# A minibinder for the Acinetobacter HTH domain-containing protein

Target sequence: MKDANDSKTSGTVLARGVETLLAIKSTPVATAKEVQRLVMPDCSIRTVQRYLTELEQLGLVRRHGSGTSGCRYYLDGKAKQLFGV

Starting binder: SEKEIADEVYKILDKAANKGKKVARDGSEKALRKNIKKMEKALKKIRKFKKKYPNFDKIKISPYYGLQGAVNYLKAMKDILELKLEKLIKEAKQ

Predicted structure:
Amino acid sequence: MKDANDSKTSGTVLARGVETLLAIKSTPVATAKEVQRLVMPDCSIRTVQRYLTELEQLGLVRRHGSGTSGCRYYLDGKAKQLFGV
Amino acid sequence: SEKEIADEVYKILDKAANKGKKVARDGSEKALRKNIKKMEKALKKIRKFKKKYPNFDKIKISPYYGLQGAVNYLKAMKDILELKLEKLIKEAKQ
């Protein structure tokens, strides 16, 4: 899988961010499992959930639903404006 | 050397995005202000590359997106840092 296990992964924040936002835009039911499958298949679900939480804290993603594994994610704030159509 | 330009621009954007993500999570007012300025400078540098290289939007930095997507991510992060700064200032006045 391309660059998922690059030893210098701190330099991949941008790629993960862009790809995650695009996946959320294009997926009718964007759960952490779907983001894992589409964007970060080599990462644990916990890692994906942590990244999604960070995007939510940034205000780029909004979470809806109860629980952590069943929540749906939507583009929010400026991410909607810049990545949405 | 489109590949070399793409790599250079990507590193600029990724460095700024990484710092922005950290400061949005754990940053003080001072750190937010400093990193907003750094993001502005990074975006200005990218605009100069855009002027020098008219095919900027066609330069891929992954199989799925070009450099404009990366620029959009940085713009979104910068705006979010500005909103967080405004929130901190408002809370300090309470």
């Amino acid at each position: 899988m391309k660059d998922a296990n690059d030893s210098k992964t701190s330099g991949t924040v941008l790629a993960r961010g862009v790809e995650t936002l695009l996946a959320i835009k294009s997926t009718p039911v964007a759960t952490a499992k779907e983001v894992q499958r589409l964007v970060m298949p080599d990462c644990s679900i916990r890692t994906v959930q942590r990244y999604l939480t960070e995007l939510e804290q940034l205000g780029l993603v909004r979470r809806h639903g109860s629980g952590t594994s069943g929540c749906r994610y939507y583009l929010d704030g400026k991410a909607k404006q810049l990545f949405g159509v | 050397s489109e590949k070399e330009i793409a790599d250079e621009v990507y590193k600029i954007l990724d460095k700024a995005a990484n710092k922005g993500k950290k400061v949005a999570r754990d940053g003080s007012e001072k750190a937010l202000r400093k990193n907003i300025k750094k993001m502005e400078k990074a975006l200005k540098k990218i605009r100069k590359f855009k002027k020098k290289y008219p095919n900027f939007d066609k330069i891929k930095i992954s199989p799925y997106y070009g450099l404009q997507g990366a620029v959009n991510y940085l713009k979104a992060m910068k705006d979010i840092l500005e909103l967080k700064l405004e929130k901190l200032i408002k809370e300090a006045k309470q």

All structures and binding effects here are computed predictions, not measurements.

## Helix 3 and the adjoining loop

In the binder's helix 3, Tyr73 lies against a nonpolar target patch including Leu14, Val18 and Leu21, while Ala76 touches target Lys78. Does the Y73W, A76L variant bind more tightly than the starting design, our first reference?

No; predicted binding is much weaker, with no reliable pose. Either replacement could be responsible, and neither is kept.

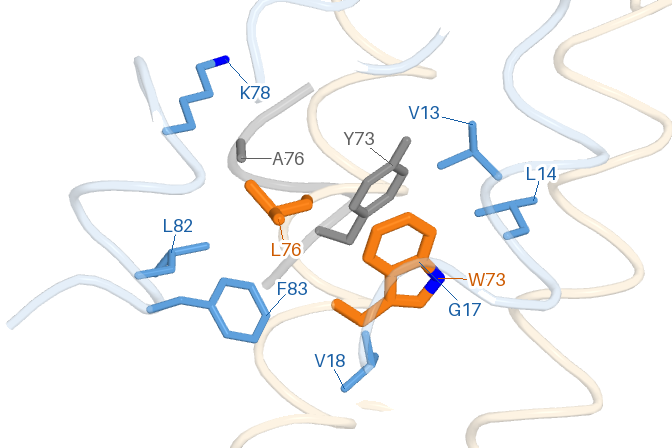
Y73W and A76L, with old side chains gray, new ones orange and target residues, including Leu14, Val18 and Lys78, blue. Throughout, dashed lines are the polar contacts of just the one model drawn; only those that persist from model to model count as bonds in the text.

Binder Arg25, in helix 1, grazes target Glu54 and Gln57. Can R25K, paired with A76L, be regarded as beneficial?

No, the pair is predicted to be very detrimental, and its placement is uncertain. Both rounds share A76L, suggesting that leucine crowds the space beside target Lys78.

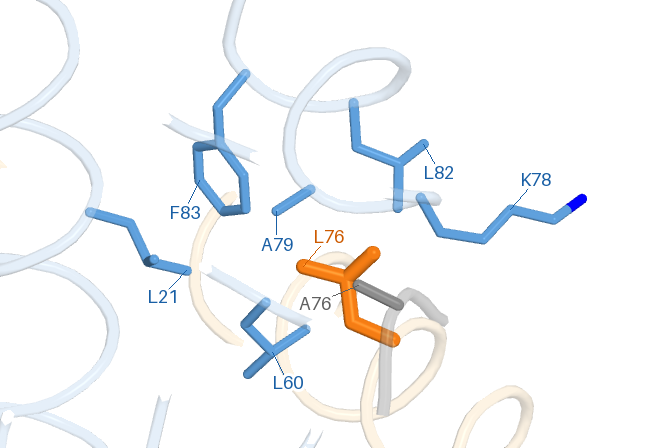
A76L beside target Leu60, Lys78 and Leu82.

The binder's loop residue Ser62 brushes target Glu19, and its helix 3 residue Lys75 brushes target Leu82. Do S62A and K75R improve binding?

No, they make modelled binding far worse, with no dependable pose. Such faint original contacts do not explain the loss.

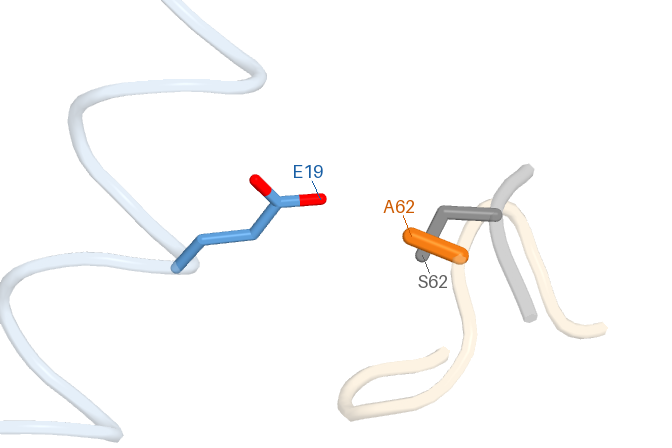
S62A near target Glu19.

Further along helix 3, Ile80 rests on target Leu58 and Gly59, and binder Lys84 hydrogen-bonds to the backbone of target Gln57. What happens with I80M and K84M?

Binding is expected to deteriorate sharply, and no clear pose emerges. Methionine cannot donate lysine's hydrogen bond, which may contribute.

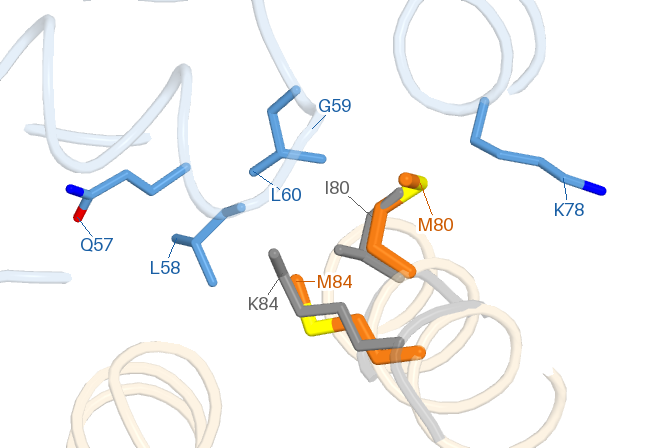
I80M and K84M near target Gln57, Leu58 and Gly59.

## Around target Leu14 and Val18

Binder Tyr10, in helix 1, touches target Leu14, while Ile80 meets target Leu58 and Gly59. True or false: Y10F with I80V weakens binding?

False, predicted binding strengthens, and this variant becomes the reference. Phe10 reaches target Thr9, Thr12 and Leu14, and Val80 meets target Leu58 and Leu60, although binder Ala24 and Tyr73 lose their contacts with those two leucines, respectively. Slightly smaller nonpolar side chains may seat better, but neither replacement can take sole credit.

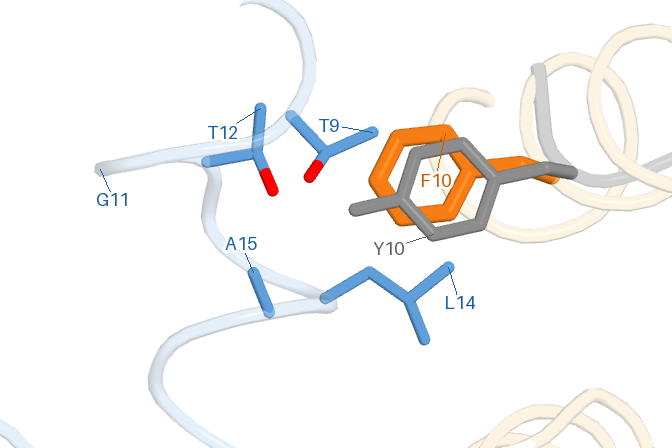
Y10F beside target Thr9, Thr12 and Leu14.

Binder Arg25 now has no steady partner, Tyr64 in the loop touches target Lys2, and Tyr73 covers target Leu14, Gly17, Val18 and Leu21. Does the R25K, Y64K, Y73W variant bind more tightly than the reference?

Yes, it is predicted to, and all three replacements carry forward. Trp73 extends to target Leu55 and Leu60. Lys64 forms a salt bridge with target Glu19 and a hydrogen bond to the backbone of target Leu38. Lys25 stays unengaged, and binder Tyr65 loses target Leu22. The broader ring and the charge pairing are both plausible causes, and tryptophan's fit here casts further suspicion on A76L in the first round.

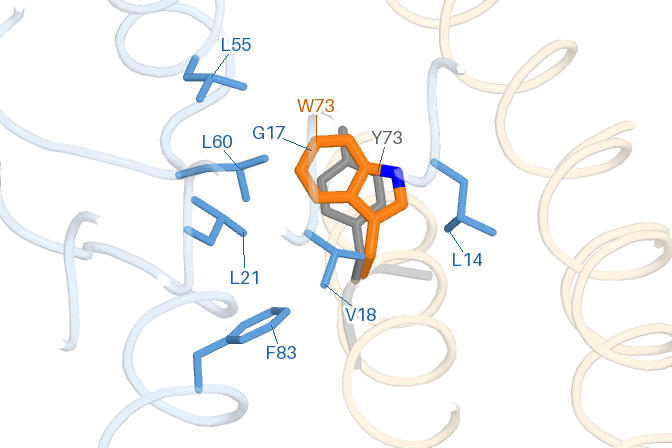
Y73W among target Leu14, Val18, Leu21, Leu55 and Leu60.

Binder Ala17, in helix 1, sits against target Leu14, and Ala76 skims target Leu60, Lys78, Ala79 and Leu82. Can A17I with A76F be considered beneficial?

No, it is computed to be highly detrimental, leaving no trustworthy pose. One or both alanines may occupy gaps too narrow for larger groups.

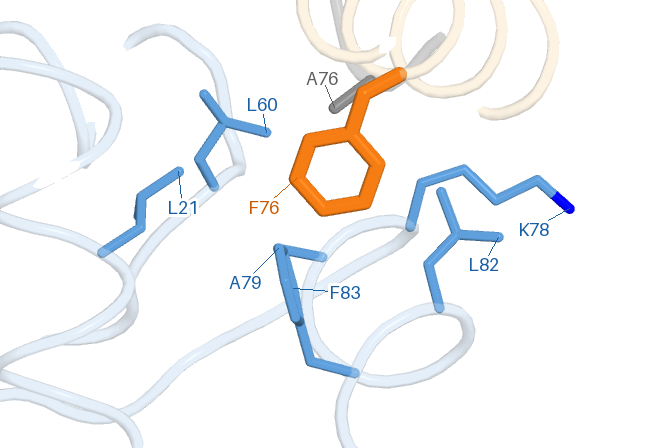
A76F among target Leu60, Lys78, Ala79 and Leu82.

Binder Asp14, in helix 1, hydrogen-bonds to the backbone of target Leu14. The loop's Tyr65 covers target Ala15, Val18 and Glu19, and Val80 meets target Leu58 and Leu60. Do D14E, Y65F and V80T improve binding?

No, predicted binding is far worse. Glu14 adds a hydrogen bond to the backbone of target Val13 and Phe65 keeps its partners, but Thr80 loses target Leu60. A hydroxyl among leucines may be costly, though the contacts hardly explain so large a drop.

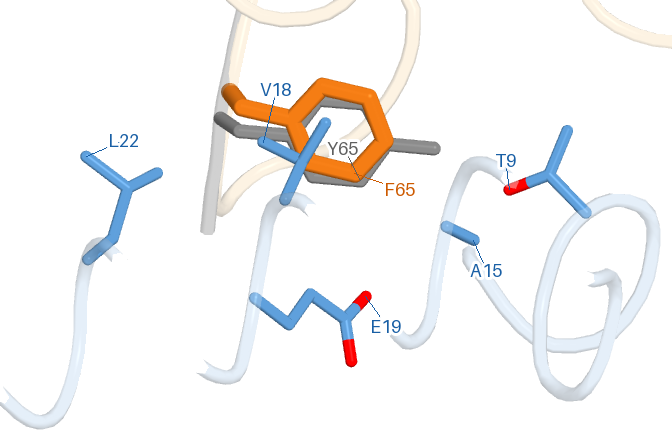
Y65F beside target Ala15, Val18 and Glu19.

Along the binder's helix 1, Leu13 grazes target Leu14, Ala17 rests on it, and Lys21 touches target Val13. What happens with L13Y, A17I and K21V?

Modelled binding deteriorates greatly, and the pose becomes uncertain. A17I has now accompanied two losses, hinting at crowding against target Leu14.

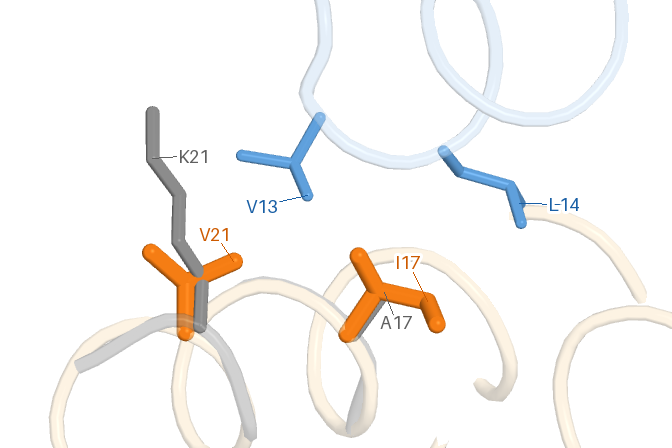
K21V and A17I overlaid on the reference pose, near target Val13 and Leu14.

## The flanks at target Thr9, Leu58 and Leu82

In helix 3, binder Lys75 leans on target Leu82, and Asp79 on target Lys78. True or false: K75I with D79L weakens binding?

True, predicted binding is much weaker, without a settled pose. Removing a negative charge beside the target's lysine may be part of the cost.

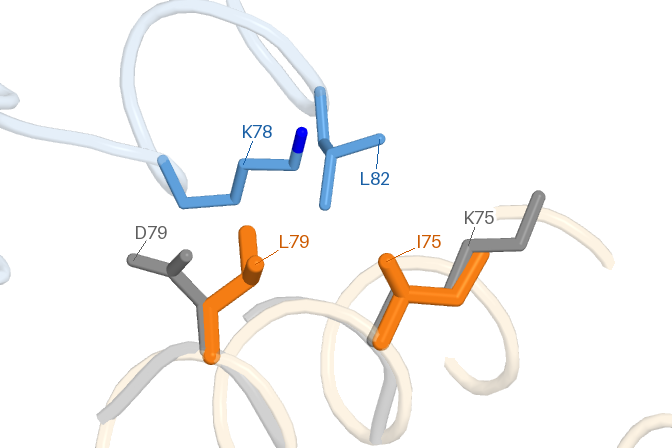
D79L and K75I overlaid on the reference pose, near target Lys78 and Leu82.

Binder Phe10 touches target Thr9 and Leu14, Lys64 bonds with target Glu19 and Leu38, and Met77 in helix 3 brushes target Leu58 and Leu60. Does the F10Y, K64N, M77Q variant bind more tightly?

No; computed binding is far weaker, and the binder cannot be placed reliably. Asparagine cannot form the salt bridge, and the other replacements add polarity near leucines, so all three could contribute.

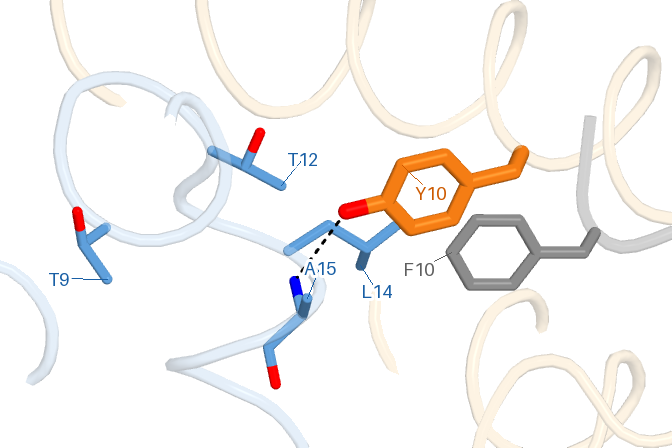
F10Y near target Thr9, Thr12 and Leu14.

The next round pairs F10Y with V80L, altering the binder's contacts with target Thr9 and Leu14 and with target Leu58 and Leu60. Is this beneficial?

No, it is predicted to be strongly detrimental, with no convincing pose. Both side chains grow, which fits the earlier gain from trimming these positions.

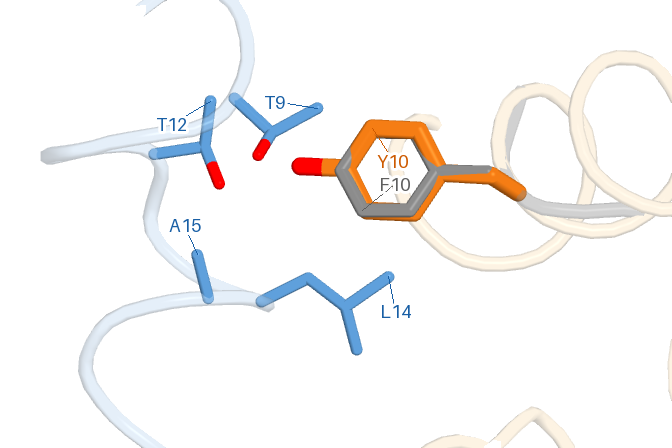
F10Y overlaid on the reference pose, near target Thr9 and Leu14.

At the same two binder positions, does F10M with V80L improve binding?

No, modelled binding is again far worse and the pose unresolved. The shared leucine may fit poorly where valine sits, although both changes to Phe10 could also be harmful.

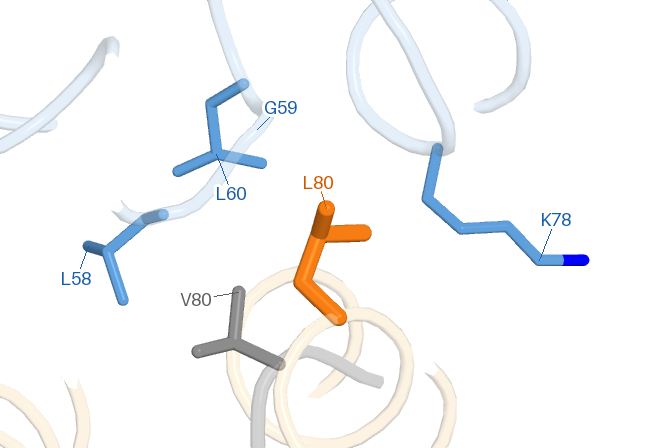
V80L beside target Leu58, Gly59 and Leu60.

Binder Asn72, in helix 3, touches target Leu82 and Phe83 and hydrogen-bonds to that leucine's backbone. What happens when N72H joins V80T, at the contact with target Leu58 and Leu60?

Binding is expected to deteriorate markedly. His72 preserves asparagine's contacts, while Thr80 hydrogen-bonds to the backbone of target Leu58 but again loses target Leu60. Binder Lys21 gains a salt bridge to target Glu54, and Lys75 leaves target Leu82. The new polar bonds apparently fail to repay the lost nonpolar packing.

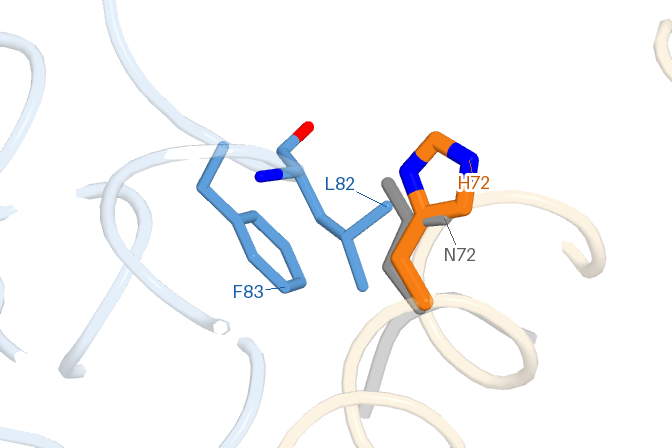
N72H beside target Leu82 and Phe83.

## The contact faces of helices 1 and 3

Binder Asp14 hydrogen-bonds to the backbone of target Leu14, and Ala24 just reaches target Leu58. True or false: D14S with A24S weakens binding?

True, predicted binding weakens. Ser24 still only grazes its partner, Ser14 loses the hydrogen bond, and binder Phe10 slips off target Thr9. Serine may be too short at position 14, and a new salt bridge from binder Lys25 to target Glu54 does not appear to compensate.

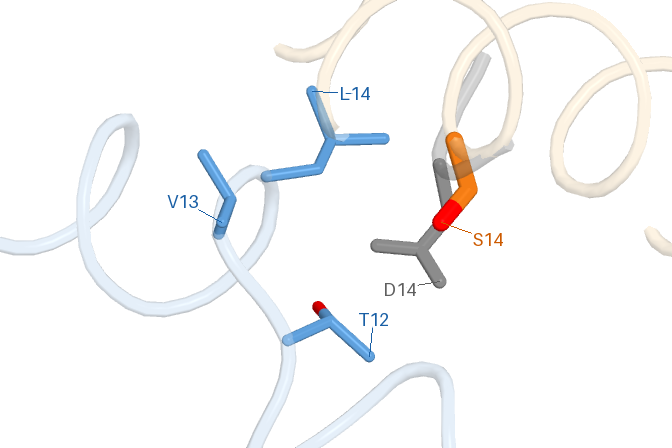
D14S near target Thr12, Val13 and Leu14.

Binder Lys21 touches target Val13, and Ala76 lightly meets the surface around target Lys78. Does the K21W, A76W variant bind more tightly?

No; computed binding is much weaker, with no credible pose. Bulk at position 76 is again a suspect, which leaves the effect of Trp21 unknown.

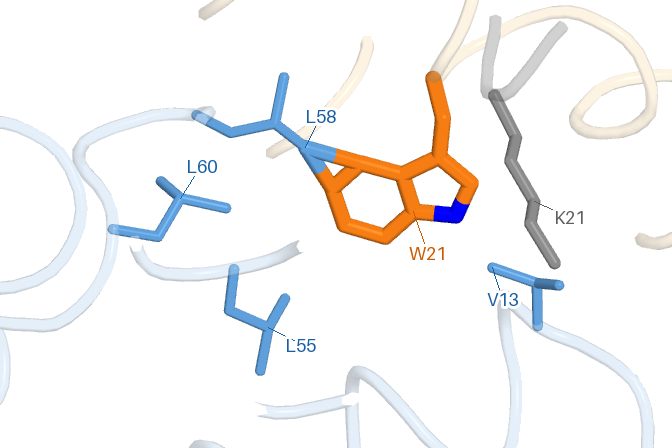
K21W near target Val13, Leu55 and Leu58.

Binder Trp73 spans the target's nonpolar patch, while Leu13 skims target Leu14 and Ala76 lies near target Lys78. Can L13M, W73L and A76E be regarded as beneficial?

No, together they are predicted to be severely detrimental, and placement is unreliable. Leucine probably covers less of the patch, and glutamate may not fit despite the nearby positive charge.

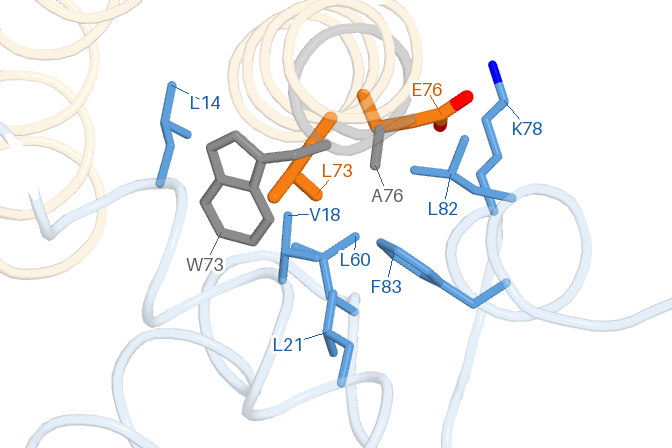
W73L and A76E near target Leu14, Val18 and Lys78.

Binder Lys21 rests on target Val13, while Ile61 in the loop has no lasting target contact. Do K21I and I61V improve binding?

Yes, predicted binding improves greatly, giving a new reference. Ile21 meets target Leu58, and Val61 reaches target Thr9. Binder Asp14, Ala24 and Lys25 gain contacts with target Thr12, Leu58 and Glu54, respectively, while binder Asn18 loses target Val13. Exchanging a charge for a nonpolar group may settle helix 1 against the leucine, but the two replacements' contributions cannot be separated.

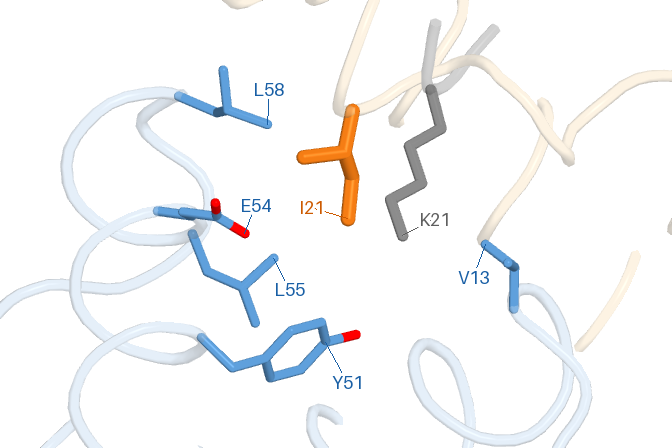
K21I among target Val13, Glu54 and Leu58.

Binder Leu13 brushes target Leu14, Gly69 in helix 3 skims target Val18 and Phe83, and Asn72 bonds to the backbone of target Leu82. What happens with L13K, G69H and N72M?

Modelled binding deteriorates steeply, leaving no dependable pose. Histidine may crowd glycine's spot, and methionine's side chain cannot supply the hydrogen bond.

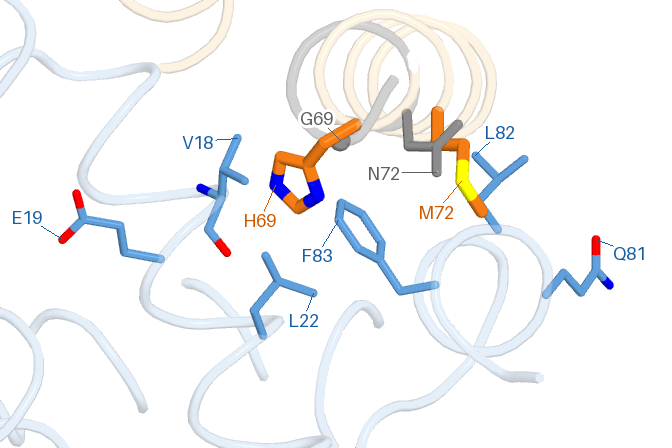
N72M and G69H overlaid on the reference pose, near target Val18, Leu82 and Phe83.

## The whole interface

The best design carries Y10F, K21I, R25K, I61V, Y64K, Y73W and I80V. Its interface is modelled with confidence, and its predicted binding is far better than the starting design's.

Final binder: SEKEIADEVFKILDKAANKGIKVAKDGSEKALRKNIKKMEKALKKIRKFKKKYPNFDKIKVSPKYGLQGAVNWLKAMKDVLELKLEKLIKEAKQ

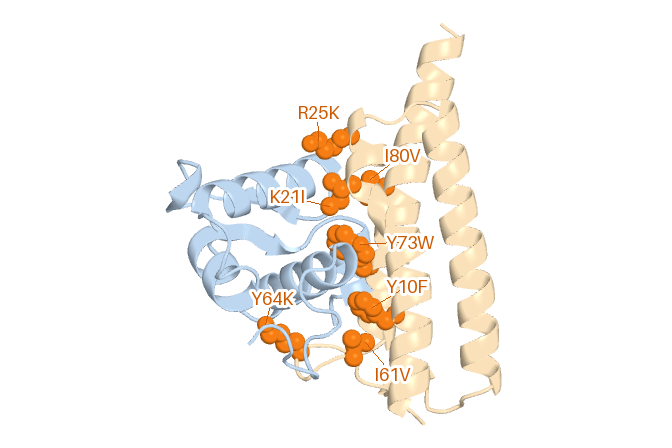
The final complex, with the target pale blue, the binder pale orange and replaced side chains as orange spheres.

The predictions favor closely fitted nonpolar side chains: binder Trp73 across the target patch around Val18 and Leu21, Phe10 beside target Leu14, Ile21 and Val80 against target Leu58, and Val61 by target Thr9. Around these, they favor binder Asp14 and Asn72 for hydrogen bonds to the target backbone, Lys64 opposite target Glu19, and Asp79 near target Lys78.

Because every round combines replacements, individual preferences remain inferences. The predictions argue against enlarging binder Ala76 or Ala17, putting threonine or a longer side chain at position 80, and giving up the polar partners around the nonpolar patch.